# An antibody Fv against an archaeal ArsR family transcriptional regulator

The target, an ArsR family transcriptional regulator from Archaea: MESHEDIHVQITELKKDIEEIKRHVVTDVHQVQHIPAQPTSFDIGTCADLFKALANEERLKLLVVLESDDLYFSQLVEATTLDHSPLRFHLTVLRDVGLISQERFRGKYGITDLGKRALEMASYFYNVMYPEKE

The starting Fv, numbered sequentially along each chain: VH: EVQLVESGGGLVQPDGSLRLSCAVSGYSLGSLILINWIRQTPGKGLEWVASVFTGIAEHYNPSVKGRITISRDGSKNTFYLQMNSLRAEDTAVYYCAKSSVIDDLPLPDVWGQGTLVTVSS VL: DIQLTQSPSSLSASVGDRVTITCRASKSVNDGYDDLLNWYQQKPGRAPKLLIYAASSLHSGVPSRFSGSGSGTDFTLTISSLQPEDFATYYCQQSYKRPYTFGQGTKVEIK

Structure prediction before any mutation:
């Protein structure tokens, strides 16, 4: 069982995530009401969830680390500047959207195929937005 | 079998510099390894100084941050502890220790024999 | 920082005695799964040797007369029947939060 501090941090972050989702749902409902319903080329809600999971420096670093090696939780503590509680929160966020997986209870974490593609797209997005000069 | 040998200790003047080496044998280049530097003085006992998880992260005790850095020759199984602006309180036996994963925990279970650093007063 | 205080600082005992050493942490070292408290043995002129990890788990090759117990902030190392080779200094160490810290040591002397 996680500590009281871990649970409180997770609840706070989950509440923040829920509020973000609510805003995106309201936006989508307004668009549907003003525009005839048509299929989009992608699921806007799912895409927003992926961007939300990627929009954090620590979670991007975790994906980079796990792209190279599958690691236990305690090895990830040694691989990052995060303490146990924040690390668990970020791993949960990444796992919940399918960017990482864990082989078993207390097993190694690893990046998924979705996680690899997400990291590649983040790199591509950065290079498009900040192209080399000269 | 993994073995570690520290070297580079000796007598150094205050404000001087010294580079310690930790030669690792029985370990494949390119594999992940977690190396700790731990020092021991009669007055303060054992003190964790720094660690490196190869290619990933480095951590330092705040008591030495800014004066001590870890480095590695990427082509060799040798880890370095660069010590600058040395003070009398840095006098200690310096150990390097490799952590192995035991029951999902990285534990320093292989130690070198230590190298003595003396900062003259 | 998490401070570890060992008691006693030293003790004298005879071969065959039961020896108990305590370690108190200034803050809990439990991460929700394990108590990240380790015990080391160090003989003069030698590096420390891992004995117990996660409060109570015996490291490979360590004699079964060594045991660890406790949780949260209060931990105990026990040697059930002291042997001549157990003359050493014993340290507790927490690996829960950086900077990782050691107790001040307990010297065990054979009478």
């Amino acid at each position: 069982m996680e500590s009281h501090e871990d649970i409180h941090v997770q609840i706070t972050e989950l509440k923040k995530d829920i509020e973000e989702i609510k805003r995106h749902v309201v936006t989508d409902v307004h668009q549907v009401q003003h525009i005839p319903a048509q299929p989009t080329s992608f699921d806007i809600g799912t895409c927003a969830d992926l961007f939300k999971a990627l929009a954090n420096e620590e979670r991007l670093k975790l994906l980079v680390v796990l792209e190279s090696d599958d690691l236990y939780f305690s090895q990830l503590v040694e691989a990052t500047t995060l303490d146990h509680s924040p690390l668990r929160f970020h791993l949960t966020v990444l796992r919940d959207v399918g960017l990482i997986s864990q082989e078993r209870f207390r097993g190694k974490y690893g990046i998924t195929d979705l996680g690899k593609r997400a990291l590649e797209m983040a790199s591509y997005f950065y290079n498009v937005m900040y192209p080399e000069k000269e | 079998e993994v073995q570690l040998v520290e070297s580079g200790g000796g007598l150094v003047q205050p404000d001087g510099s010294l580079r310690l080496s930790c030669a690792v044998s029985g370990y494949s280049l390119g594999s992940l390894i977690l190396i700790n530097w731990i020092r021991q003085t009669p007055g303060k006992g054992l003190e964790w100084v720094a660690s490196v998880f190869t290619g990933i992260a480095e951590h330092y005790n705040p008591s030495v941050k800014g004066r001590i850095t870890i480095s590695r020759d990427g082509s060799k199984n040798t880890f370095y502890l660069q010590m600058n602006s040395l003070r009398a309180e840095d006098t200690a036996v310096y150990y390097c220790a490799k952590s192995s994963v035991i029951d999902d925990l990285p534990l320093p279970d292989v130690w070198g024999q230590g190298t003595l650093v003396t900062v003259s007063s | 920082d998490i401070q570890l205080t060992q008691s006693p600082s030293s003790l004298s005992a005879s071969v065959g005695d039961r020896v108990t050493i305590t370690c108190r942490a200034s803050k809990s070292v439990n991460d929700g799964y394990d108590d990240l408290l380790n015990w080391y043995q160090q003989k003069p002129g030698r590096a420390p040797k891992l004995l117990i990890y996660a409060a109570s788990s015996l490291h490979s090759g360590v004699p079964s007369r060594f045991s660890g117990s406790g949780s949260g902030t209060d931990f105990t190392l026990t040697i059930s029947s002291l042997q001549p080779e157990d003359f050493a200094t014993y340290y507790c160490q927490q690996s829960y939060k950086r900077p990782y810290t050691f107790g001040q040591g307990t010297k065990v002397e054979i009478k």

All structures and effects on binding described here are computational predictions, untested by experiment.

## The heavy-chain edge and CDR-L3

Round 1 combines heavy I56W and L105F, and is predicted to be harmless, with no real gain over the starting design. Heavy Ile56 rests on target Val65 and Ala79, and the larger tryptophan also reaches Val64 and Ser68. Heavy residue 105 only grazes target Ser74 in either form, while heavy His59 loses its contact with target Thr81. Covering more surface brings no evident benefit, and the start remains the running best.

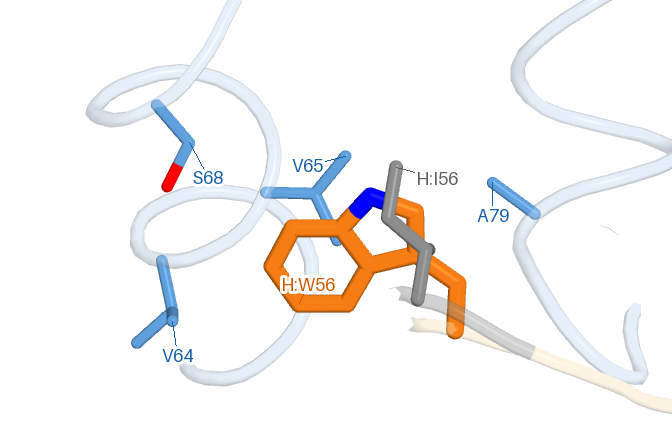
Heavy I56W beside target Val64, Val65, Ser68 and Ala79, with the old side chain gray, the new one orange and target residues blue. In every panel, a dashed line is a polar contact in that particular model; only those that persist from model to model count as bonds in the text.

In round 2, light Y96N is expected to reduce affinity. Light Tyr96 both lies against target His84 and hydrogen-bonds to it through the backbone. Asparagine keeps the bond but loses the packing, and heavy His59 again leaves target Thr81. The aromatic ring probably supplies something the backbone bond cannot, and tyrosine stays.

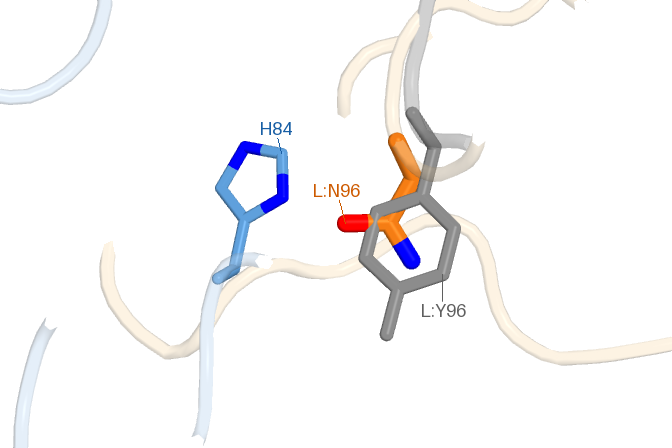
Light Y96N next to target His84.

Round 3 pairs heavy H59N with light K97R and is predicted to be helpful. Heavy Asn59 preserves the histidine's hydrogen bonds to the backbone of target Glu78 and Thr80, though not its packing on Thr81. Light Lys97 hardly meets target Asp83, whereas arginine forms a salt bridge with it. Light Arg98 also gains a bond to the backbone of target Leu82. The new charge pair is a plausible cause, although neither mutation is tried alone. Both enter the running best.

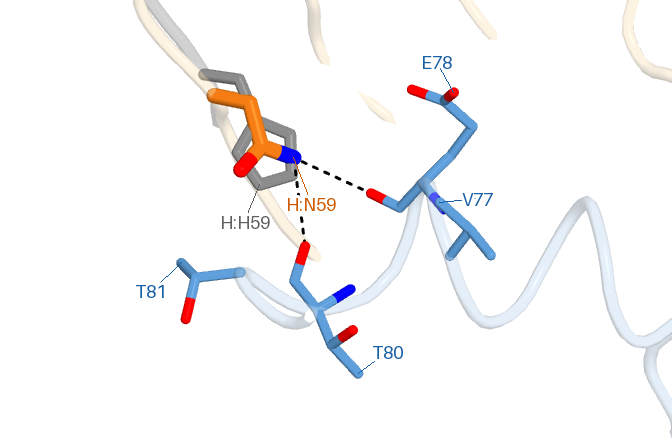
Heavy H59N with target Val77, Glu78, Thr80 and Thr81.

## Around target Glu78 and Arg88

Heavy L32S and F53Y, in round 4, are predicted to be very harmful. In the running best, heavy Leu32 touches target Asp69, and heavy Phe53 spreads across target Leu71, Gln75, Glu78 and Ala79. The variant yields no reliable bound structure. Both mutations add a hydroxyl where a nonpolar side chain packed, which may be costly, but their effects cannot be separated. Neither is kept.

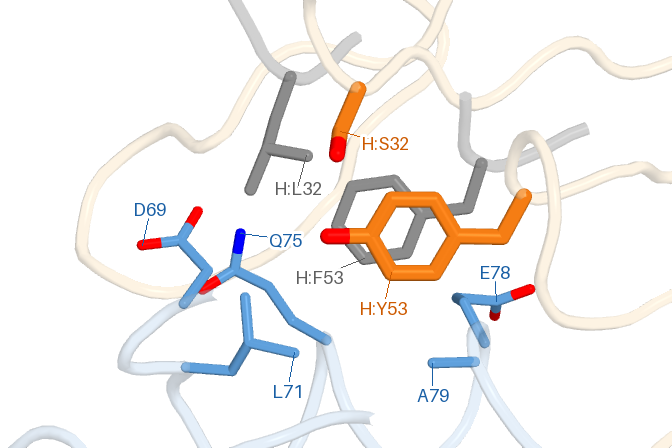
Heavy F53Y and L32S with target Asp69, Leu71, Gln75, Glu78 and Ala79.

Round 5 introduces light D31N and Y100W, which are expected to reduce affinity. Light Asn31 still packs against target His84 and hydrogen-bonds to it, but a backbone hydrogen bond replaces the aspartate's salt bridge with target Arg88. Light Tyr100 packs on target Glu78 and hydrogen-bonds to it, while tryptophan merely brushes Val77 and Glu78. Either lost interaction with a charged residue could explain the decline, and the pair is dropped.

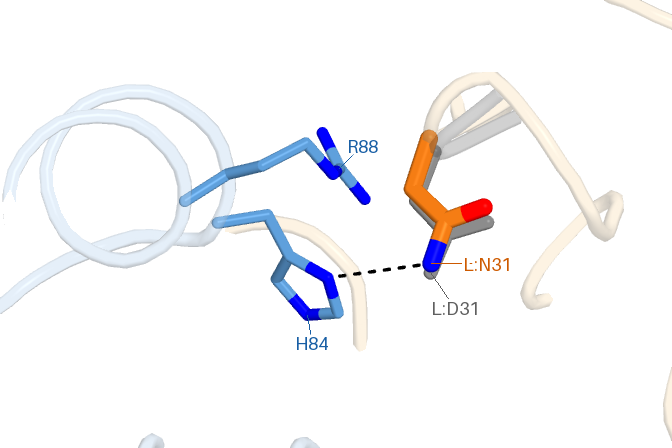
Light D31N beside target His84 and Arg88.

Heavy F53I, alone in round 6, is predicted to be strongly harmful. The model can no longer place the Fv with confidence, so phenylalanine stays. Since isoleucine is also nonpolar, hydrophobicity alone seems insufficient. The broad, flat ring probably fits the surface from target Leu71 to Ala79 in a way a branched side chain cannot.

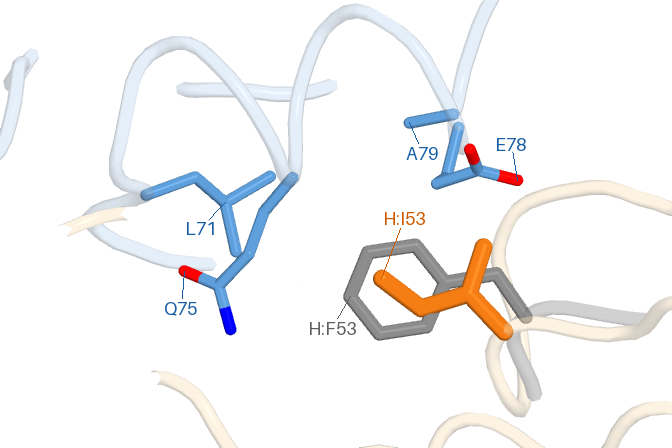
Heavy F53I with target Leu71, Gln75, Glu78 and Ala79.

For round 7, heavy I56V and light Y33E are expected to reduce affinity sharply. Heavy Ile56 covers target Val65 and Ala79, and light Tyr33 lies against target Arg88 and Phe105. Glutamate might seem a natural partner for that arginine, but it gives up the ring, while valine shortens the heavy-chain contact. With no dependable complex to inspect, lost packing is only a possible explanation. Both mutations are discarded.

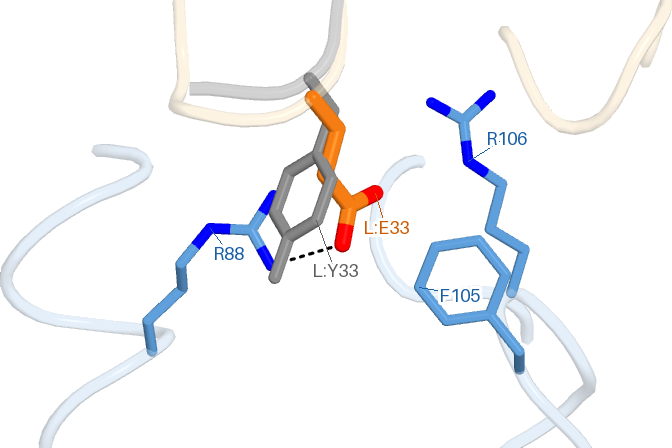
Light Y33E near target Arg88, Phe105 and Arg106.

## Where CDR-H3 meets the light chain

Round 8 brings heavy V101S and light Y100Q, and the predicted harm is large. Heavy Val101 normally sits against target Tyr72 and Gln75, with light Tyr100 holding target Glu78. Serine and glutamine can form hydrogen bonds but offer less nonpolar surface, which may be why no convincing binding arrangement emerges. The running best is unchanged.

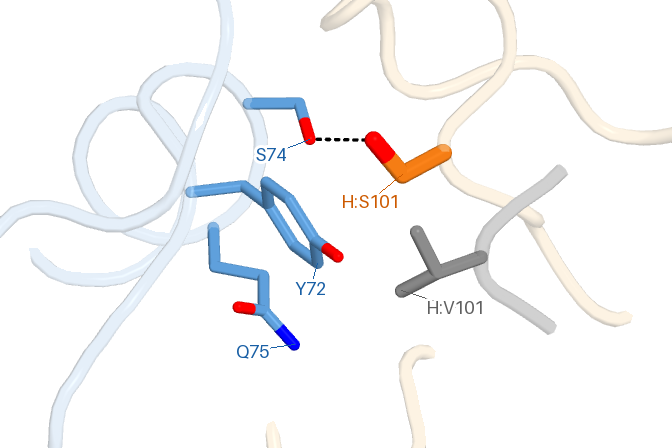
Heavy V101S with target Tyr72, Ser74 and Gln75.

In round 9, heavy D103L with light R98K is expected to reduce affinity greatly. Light Arg98 forms a salt bridge with target Glu78, packs on Thr81 and bonds to the backbone of Val77, Thr80 and Leu82. Lysine keeps the Val77 and Thr80 bonds and adds a backbone bond to Asp83, but loses the Glu78, Thr81 and Leu82 interactions.

Heavy residue 103, formerly just skimming target Arg106, now makes a backbone bond to target Ser74. Heavy Asp104 shifts from target Ser74 and Tyr72 toward Phe73 and Arg88. This rearrangement clouds the cause, but lysine's amine plausibly cannot reach as many partners as arginine's broad guanidinium group. Neither mutation is retained.

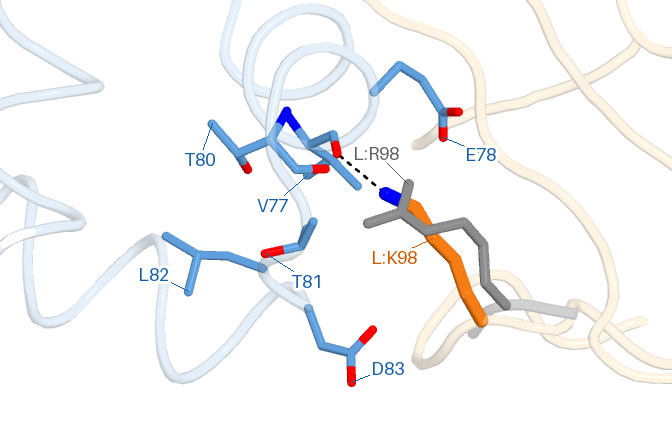
Light R98K among target Val77, Glu78, Thr80, Thr81, Leu82 and Asp83.

Round 10, heavy P106V with light S95N, is expected to enhance affinity. Heavy Pro106 packs only against target Ser74, while valine extends to Gln75 and Glu78. Light residue 95 stays at the fringe of target His84. Elsewhere, heavy Asp104 gains packing on target Arg106 and light Arg98 on target Val77, as heavy Phe53 leaves target Leu71. A closer fit along the target helix is a likely explanation, though valine's share is not isolated. Both mutations join the running best.

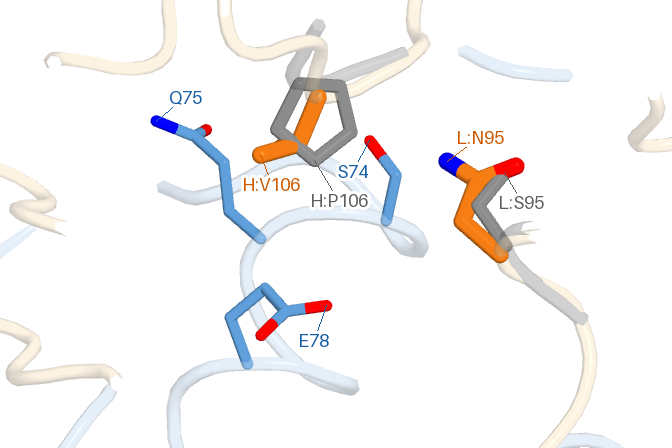
Heavy P106V and light S95N with target Ser74, Gln75 and Glu78.

Heavy D104G and light Y100K make up round 11 and are predicted to be harmful. Heavy Gly104 retains the backbone bond to target Ser74 but has no side chain to pack on Tyr72 and Arg106. Light Lys100 trades tyrosine's packing and hydrogen bond for a salt bridge with target Glu78. Meanwhile, light Arg98 loses its own bridge to that glutamate, and light Arg97 its bridge to target Asp83. The new charge pair may simply displace an existing one, and the mutations are set aside.

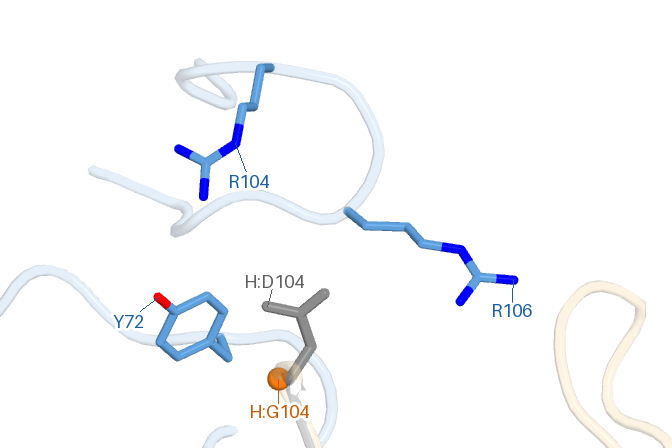
Heavy D104G near target Tyr72, Arg104 and Arg106.

## CDR-H3 and its surroundings

In round 12, heavy P108I is predicted to be helpful. Neither proline nor isoleucine makes steady contact with the target. Light Arg98 shifts its packing from target Val77 to Thr81, and heavy Asn59 loses its bond to the backbone of target Glu78. These contacts do not explain the gain, which might come from a change in loop shape or flexibility. Heavy Ile108 enters the running best.

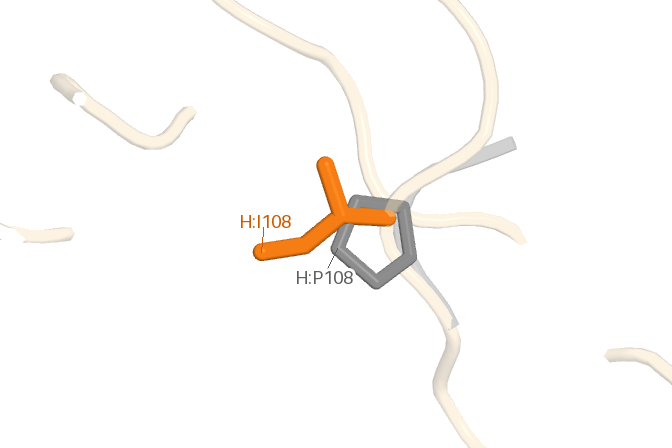
Heavy P108I, with no target residue close enough to be drawn.

With heavy V106I and light R98D, round 13 is expected to reduce affinity severely. Heavy Ile106 touches the same target residues as valine. Light Asp98, however, loses the arginine's whole network and puts a negative charge beside target Glu78. Heavy Ile56 also leaves target Val65, and heavy Asp104 loses a salt bridge with target Arg106. Lost bonds and repulsion at light position 98 are the likeliest causes, and neither mutation is kept.

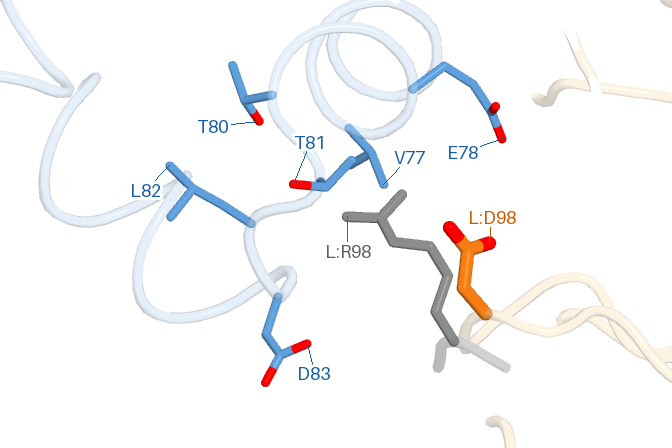
Light R98D among target Val77, Glu78, Thr80, Thr81, Leu82 and Asp83.

Round 14 tries heavy L32I and L105M, a pair predicted to be harmful. Heavy Ile32 still packs on target Asp69. Heavy Leu105 lightly touches target Ser74 and Arg106, and methionine only Ser74. Such small differences leave the decline unexplained, and both leucines stay.

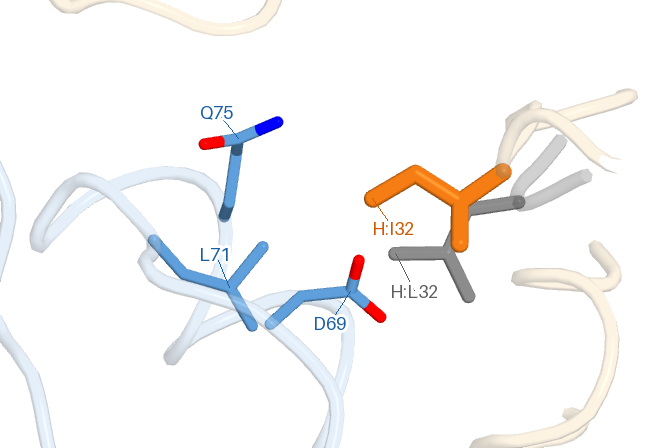
Heavy L32I with target Asp69, Leu71 and Gln75.

## The complete interface

The best design overall comes from round 12 and carries heavy H59N, P106V and P108I with light S95N and K97R. Its interface is modeled with confidence, and its predicted binding is far better than that of the start.

Its sequence is: VH: EVQLVESGGGLVQPDGSLRLSCAVSGYSLGSLILINWIRQTPGKGLEWVASVFTGIAENYNPSVKGRITISRDGSKNTFYLQMNSLRAEDTAVYYCAKSSVIDDLVLIDVWGQGTLVTVSS VL: DIQLTQSPSSLSASVGDRVTITCRASKSVNDGYDDLLNWYQQKPGRAPKLLIYAASSLHSGVPSRFSGSGSGTDFTLTISSLQPEDFATYYCQQNYRRPYTFGQGTKVEIK

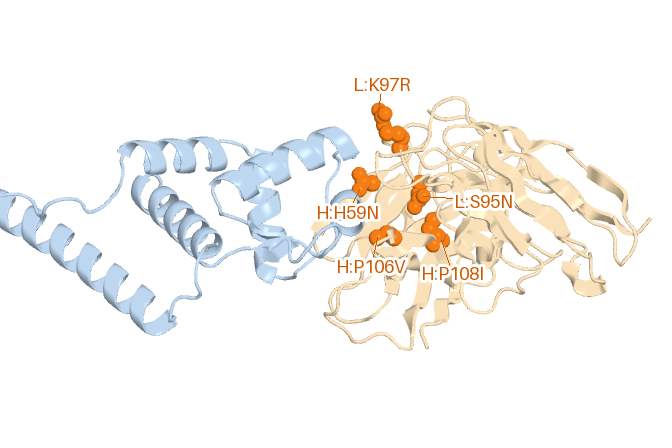
The whole final complex, with the target pale blue, the binder pale orange and side chains that differ from the start as orange spheres.

The predictions favor a binder that covers the target helix around Ser74 to Ala79 with well-fitted nonpolar side chains: phenylalanine at heavy 53, isoleucine at heavy 56 and valines at heavy 101 and 106. They also favor tyrosines at light 96 against target His84, light 100 against Glu78 and light 33 against Arg88 and Phe105. Single mutations support heavy Phe53, light Tyr96 and the non-contacting heavy Ile108 directly, while the other preferences rest on paired mutations or modeled contacts.

Around this packing, the models favor complementary charges. Light Arg98 holds target Glu78 and the neighboring backbone, where heavy Asn59 also bonds, and light Arg97 pairs with target Asp83. Light Asp31 meets target Arg88, while light Asp34 and heavy Asp104 meet target Arg106. The predictions argue against replacing these rings, trading packed side chains for small polar ones, substituting lysine for light Arg98 or placing a negative charge beside target Glu78.